# Fitting a helical minibinder to Domibacillus HPr

This site on the HPr family phosphocarrier protein from Domibacillus sets an exposed patch of isoleucine and methionine beside a largely polar helix. A binder has to cover the greasy patch while compensating the neighboring polar groups for the water they lose. Every structure and binding outcome here is a computational prediction, with no measurement behind it.

Target sequence: MTMLQKQIVVGLDPGLESRAASHFVQKASSFSSDILLIKNEKKVAAKSIMGIMASAIRQGDNVTLITNGQDEEKAIHVLGGILTSGFDK

Starting binder, 64 residues: MTFMEVLDSLPEKGPDRGLFIYLFKHDFVSQYNAKKKEGYSEKELEEFAEKSLKFFLEKLKEFD

Here is the predicted structure of the unmutated complex.
């Protein structure tokens, strides 16, 4: 009940390729919350670079972002923004 | 040469490449230790390390 989730169509161009994936994982790791991404019913830990790169999340993909912890609201806002609009700003 | 020795020997060619190496090293160690605690055999751990190294080297080329 305390966790948050958000369905996102990835707008980040071209998606979580190696550079963007690295920065996404670094940002995700700055939060204390547990953070999960779901693509095609496959669960991926957002703090795992191996998992994120293997998931091949690309622009146009539908993913579910889930955050659970003390900073879950900030985490879902910041990480959701990156997935939707990219890292700048 | 172990996977960790390979990771420790790689030159940093820029901040993004360095970040990727750092994150991968940390993630690999975490997953390796979790599998060991779960009772994976020495052979299964070696297979995990070999697969991880191949994946790492493949993805590392994206920074070159």
């Amino acid at each position: 009940m305390t966790m948050l989730q958000k369905q996102i169509v990835v707008g980040l161009d071209p998606g979580l390729e190696s550079r963007a994936a690295s920065h996404f994982v670094q940002k995700a790791s700055s939060f204390s919350s547990d953070i999960l991404l779901i693509k095609n019913e496959k669960k991926v830990a957002a703090k795992s670079i191996m998992g994120i790169m293997a998931s091949a999340i690309r622009q146009g993909d539908n993913v579910t972002l889930i955050t659970n912890g003390q900073d879950e609201e900030k985490a879902i806002h910041v990480l959701g923004g990156i997935l939707t609009s990219g890292f700048d700003k | 040469m172990t996977f960790m020795e390979v990771l420790d020997s790689l030159p940093e060619k820029g901040p993004d490449r360095g970040l990727f190496i750092y994150l991968f090293k940390h993630d690999f160690v975490s997953q390796y230790n979790a599998k060991k605690k779960e009772g994976y055999s020495e052979k299964e751990l070696e297979e995990f390390a070999e697969k991880s190294l191949k994946f790492f080297l493949e993805k590392l080329k994206e920074f070159d």

Target residues are always labeled as such; all others belong to the binder. At the start, helix 2 lays L19 and L23 against the polar helix and F20 and F24 against the patch formed by target I49, M50 and M53. Helix 3 adds F48, F55 and F63.

## Step 1: E62D

E62, near the end of helix 3, hydrogen bonds to target S18 but lies close to the like charge of target E17. Predicted binding by the E62D variant surpasses that of the starting design, making it the running best.

D62 keeps a hydrogen bond to target S18 and takes over from F63 a backbone hydrogen bond to target R19, while F63 gains contact with target M53. The shorter acid probably eases repulsion while still reaching the serine.

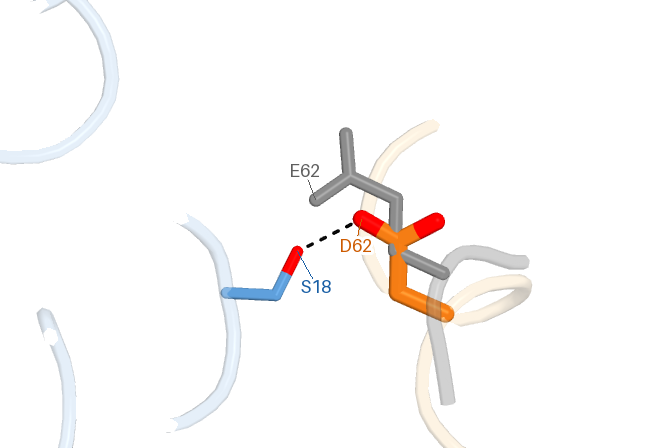
E62D beside target S18, with the old side chain in gray, the new one in orange and the target in blue. Throughout, dashed lines are the polar contacts of just the one model drawn; a bond that most other predictions lack is treated as absent in the text.

## Step 2: H26Y+S30M+F55M+D62E

H26 and S30 in helix 2 have no lasting target contact, F55 in helix 3 rests on target M53 and A54, and D62 engages target S18. The predicted effect of these mutations is that binding gets weaker, and they are dropped.

Y26 and M30 find no partner, and M55 lies against target M50, M53 and A54. E62 again approaches target E17, and F63 leaves target M53. Reversing step 1 plausibly contributes, though the other mutations may too.

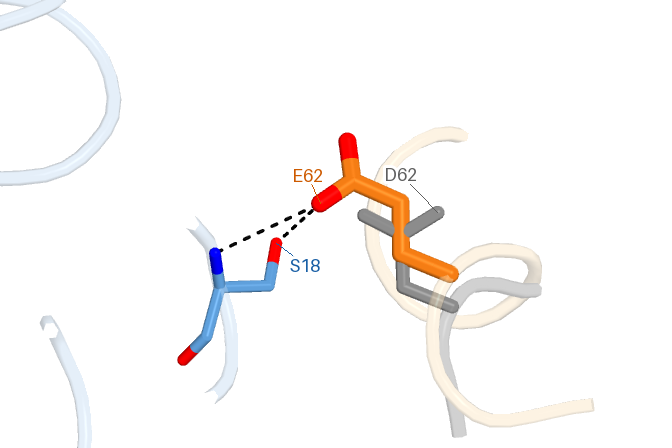
D62E shown with target S18.

## Step 3: E47K

E47 in helix 3 makes no stable contact with the target. Computed against the running best, E47K is essentially flat for binding and is not kept. K47 is equally unengaged, which probably explains why reversing the charge matters so little.

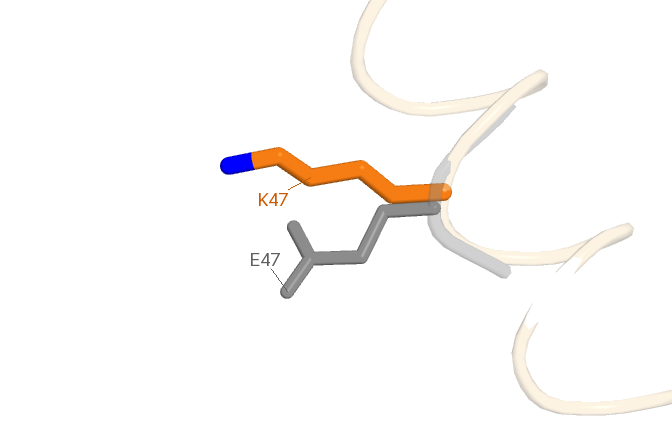
E47K, with no target residue near enough to draw.

## Step 4: D8N+S9D+P11V+P15D

D8, S9 and P11 lie in helix 1 and P15 in the following loop, all without persistent target contacts. Relative to the running best, these mutations make the predicted interaction much stronger. All four join E62D in the new running best.

Helix 1 now takes part in the interface. N8 hydrogen bonds to target Q26, and V11 sits against target H23 and Q26. The unchanged M4 reaches target S29 and S30, and L7 meets target Q26, while D9 and D15 stay unengaged. Asparagine offers a hydrogen bond donor that aspartate lacks, and replacing proline may let the helix settle against the target. The gain cannot be assigned to any one mutation.

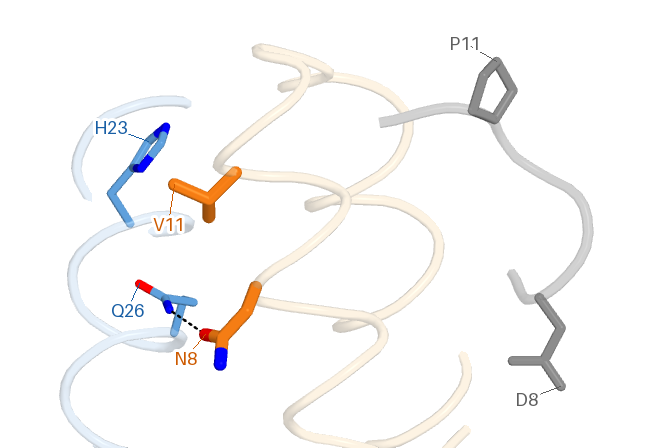
P11V and D8N near target H23 and Q26, with the old binder laid onto the new pose.

## Step 5: L19E

L19 in helix 2 nestles among target S22, H23 and Q26. With L19E applied, binding is predicted to be greatly reduced, so leucine stays.

E19 hydrogen bonds to target S22 and still touches target H23 and Q26, but M4 and L7 lose their contacts. Although the surrounding residues are polar, partly burying a carboxylate probably costs more than the hydrogen bond repays.

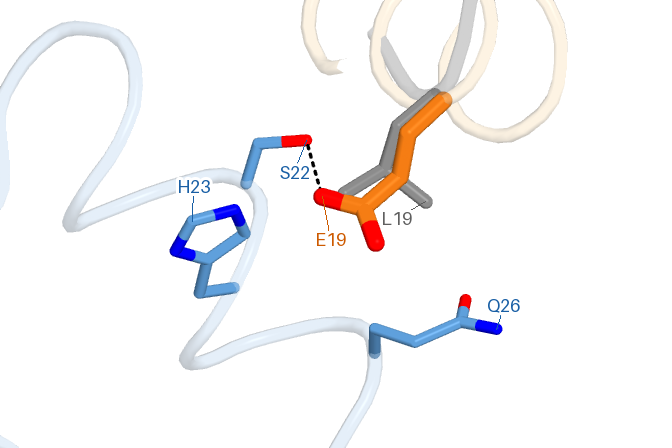
L19E among target S22, H23 and Q26.

## Step 6: F28Y

F28 in helix 2 only grazes target M50. The F28Y variant and the running best are expected to bind about equally, and F28 remains. Tyrosine makes the same glancing contact, suggesting that its hydroxyl has little to add at this edge.

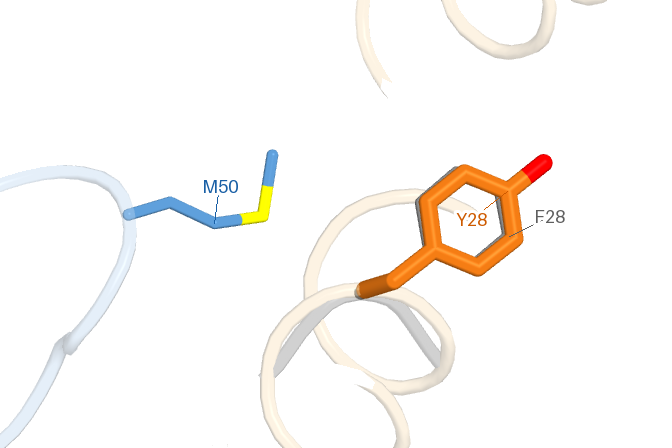
F28Y beside target M50.

## Step 7: M4A+L7M+K59E+F63M

In helix 1, M4 covers target S29 and S30, and L7 touches target Q26. In helix 3, K59 and F63 both meet target M53, with F63 also against target S18 and R19. Modelled binding by this variant trails that of the running best, which stands.

A4 loses contact, while M7 extends to target S29 and E59 still touches target M53. M63 gains a backbone hydrogen bond to target R19 but gives up target M53, and D62 releases target S18. Thinner packing at both ends of the binder could explain the decline, but the individual effects are unresolved.

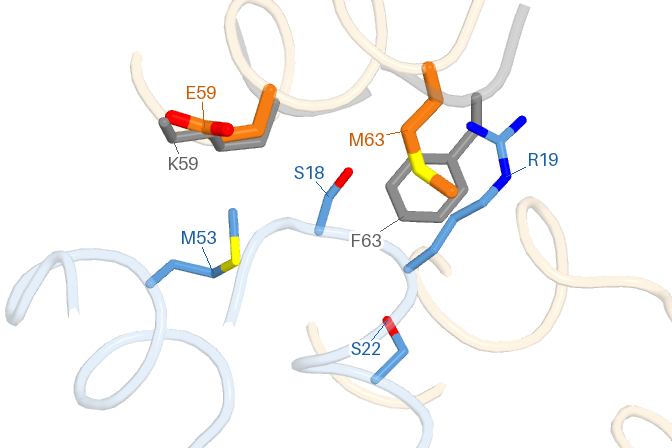
F63M and K59E with target S18, R19, S22 and M53.

## Step 8: L19R

L19 presents a branched hydrocarbon to target S22, H23 and Q26. The predicted effect of L19R is that binding weakens, and the mutation is discarded.

Arginine retains target H23 and Q26 but loses target S22. The hydrogen bonds from N8 to target Q26 and from D16 to target H23 disappear, as does the contact of V11 with target H23. Since both charges fare poorly, this position appears to suit a compact, neutral side chain that leaves its neighbors undisturbed.

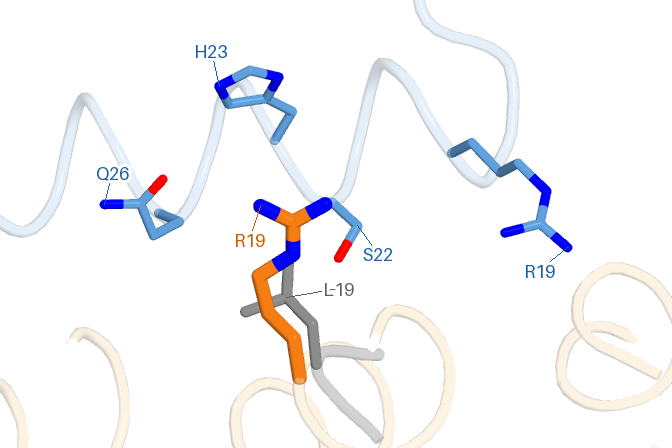
Binder mutation L19R with target R19, S22, H23 and Q26.

## Step 9: F28L

F28 sits at the fringe of target M50. Compared with the running best, the computed outcome of F28L is roughly neutral, and it is not adopted.

L28 makes fuller contact with target M50, but F55 loses that residue and F63 loses target M53. Packing seems to be redistributed with no net benefit.

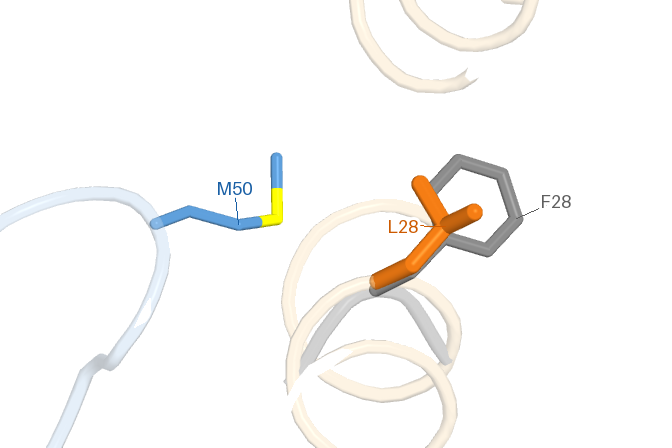
F28L next to target M50.

## Step 10: M4L

M4 lies across target S29 and S30. Relative to the running best, M4L makes the modelled interaction neither clearly stronger nor weaker, so M4 stays. L4 touches only target S29, which suggests that contact with target S30 is dispensable.

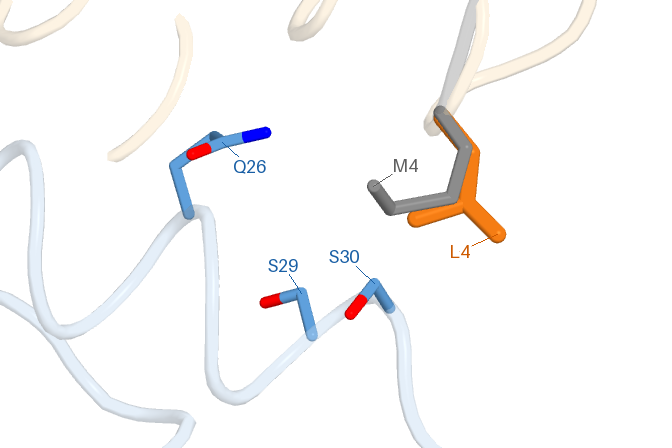
M4L with target Q26, S29 and S30.

## Step 11: L7R+F20Y+F48Y+S52A

L7 meets target Q26, and F20 covers target I49 and M53. In helix 3, F48 leans on target M50, which S52 just brushes. With these mutations applied, predicted binding falls sharply, and none is retained.

R7 adds a hydrogen bond to target S29, a residue M4 no longer touches. Y20 keeps the old partners and A52 remains marginal. Y48 now only skims target M50 and F55 loses it, although Q31 gains it. Hydroxyls beside the hydrophobic patch may be costly to bury, but the arginine could also be responsible.

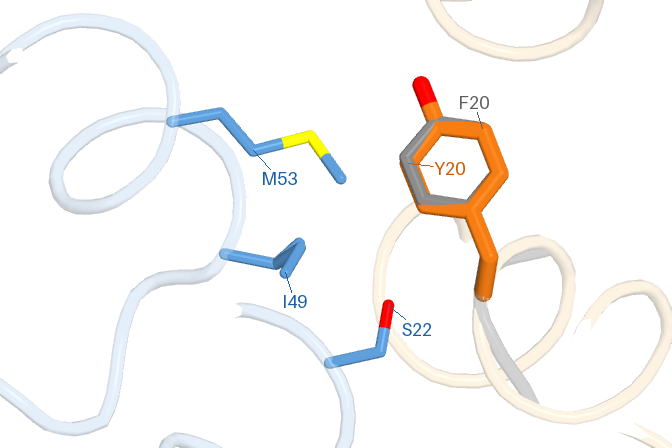
F20Y with target S22, I49 and M53.

## Step 12: F3H

F3, early in helix 1, has faint contact with target S29. The F3H variant and the running best are predicted to bind much the same, and F3 is kept. H3 has no regular partner, so the original contact probably contributes little.

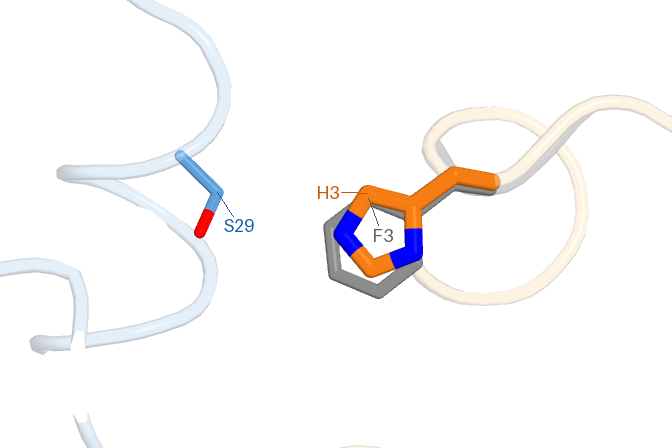
F3H near target S29.

## Step 13: N8S+L19Y+S52I+D62R

N8 hydrogen bonds to target Q26, L19 fits among target S22, H23 and Q26, S52 grazes target M50, and D62 holds target S18 and R19. Computed binding by this variant trails far behind that of the running best, and the set is dropped.

Neither S8 nor R62 engages the target. Y19 keeps its packing and hydrogen bonds to target Q26. I52 and Q31 meet target M50 and F20 reaches target S18, but F55 loses target M50 and F63 loses target M53. The missing polar anchors and altered packing may together outweigh the additions; tyrosine at 19 cannot be judged separately.

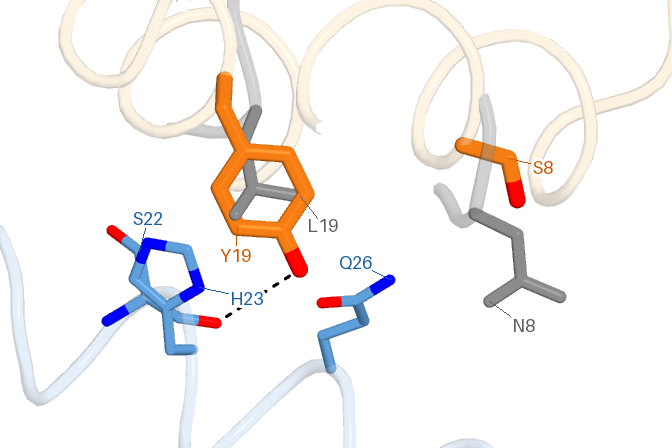
L19Y and N8S with target S22, H23 and Q26.

## Step 14: M4H

M4 rests its flexible side chain on target S29 and S30. The expected effect of M4H is little change in binding, and the running best stands.

H4 touches target S29 and hydrogen bonds to its backbone. Methionine, leucine and histidine all perform similarly, so reaching this serine may matter more than the exact chemistry.

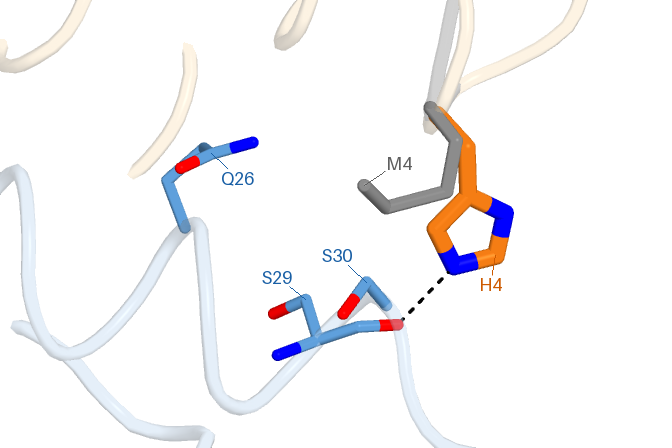
M4H with target Q26, S29 and S30.

## Step 15: T2S+N8D+G14S+D62E

Loop residues T2 and G14 have no stable partners, whereas N8 hydrogen bonds to target Q26 and D62 to target S18. Computed against the running best, the outcome is strongly negative for binding, and nothing carries forward.

Both serines remain unengaged. D8 loses target Q26, and the M4 and L7 contacts vanish. E62 still bonds to target S18, this time without a close approach to target E17, and F63 regains its backbone bond to target R19. The loosening of helix 1 fits a role for the N8 amide, though this step does not isolate it.

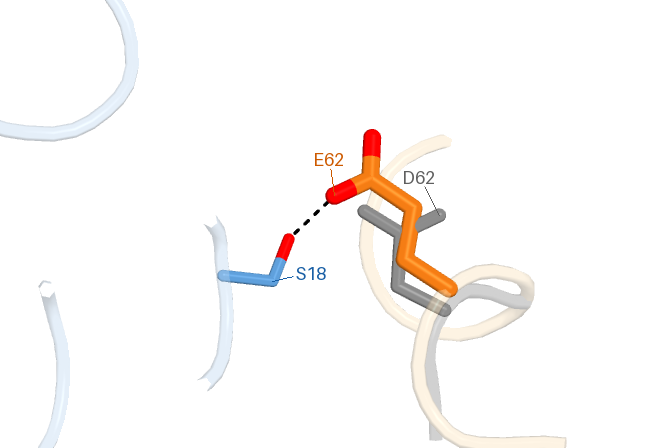
D62E alongside target S18.

## Step 16: F3L+V11A+F24M+Q31L

F3 brushes target S29, and V11 meets target H23 and Q26. In helix 2, F24 covers target I49 and M50, and Q31 hydrogen bonds to target S48. Relative to the running best, these mutations weaken the predicted interaction and are set aside.

L3 is unengaged, A11 keeps only target Q26, and M24 retains the old partners. L31 cannot form the side-chain hydrogen bond. L7, F48 and F55 also lose target Q26, M50 and A54, respectively. Reduced packing and the lost bond are both plausible causes.

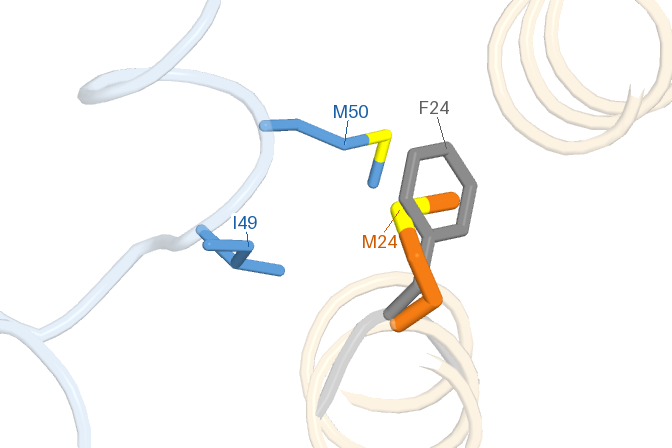
F24M against target I49 and M50.

## Step 17: F3L

F3, lightly touching target S29, now changes alone. With F3L applied, binding is predicted to be roughly maintained, and the running best is unchanged. L3 again has no lasting contact, which points to the other three mutations as the likely source of the decline in step 16.

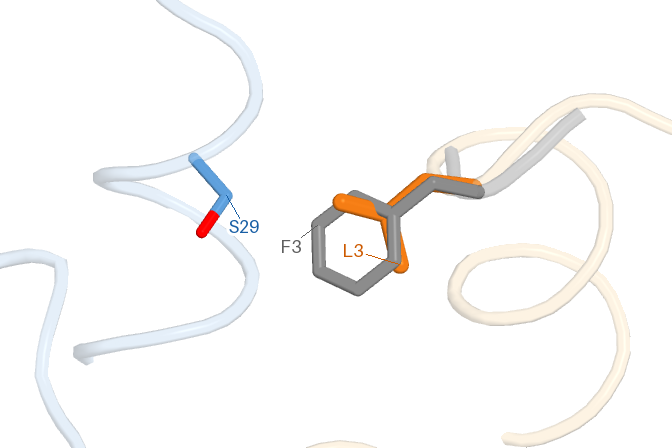
F3L near target S29.

## The best design and what the target favors

The overall best is the step 4 design, D8N+S9D+P11V+P15D+E62D. It is predicted to bind far better than the start, and its interface is modelled with confidence.

Final sequence: MTFMEVLNDLVEKGDDRGLFIYLFKHDFVSQYNAKKKEGYSEKELEEFAEKSLKFFLEKLKDFD

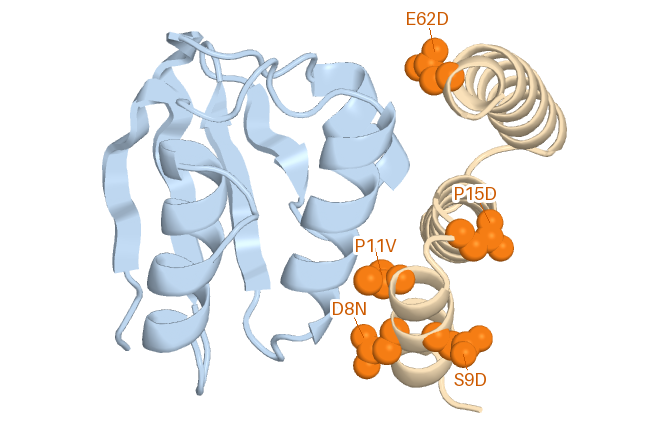
The whole final complex, with the target in pale blue, the binder in pale orange and side chains that differ from the start as orange spheres.

The predictions favor hydrophobic cover over target I49, M50 and M53, supplied by F20, L23, F24, F48, F55 and F63. At its border, D27 hydrogen bonds to target S48 and the backbone of target I49 and M50, and Q31 also bonds to target S48. D16 forms a salt bridge with target R19. D16, L23 and D27 are never varied, so their importance is inferred from structure alone.

Along the polar helix, the favored arrangement is leucine at 19, a short acid at 62 beside target S18, and helix 1 seated around target Q26, with an amide at 8 and nonpolar side chains at 7 and 11. Single mutations support the choices at 19 and 62; the evidence for 7, 8 and 11 comes from combinations. Positions 3, 4, 28 and 47 tolerate the single substitutions tried, without predicted gain.

The clearest thing to avoid is a charge at 19, followed by glutamate at 62. Combined mutations also argue, less firmly, against hydroxyls on the rings at 20 and 48 and against giving up the hydrogen bonds at 8, 31 and 62. In these predictions, a new contact is often no help when established ones are lost around it.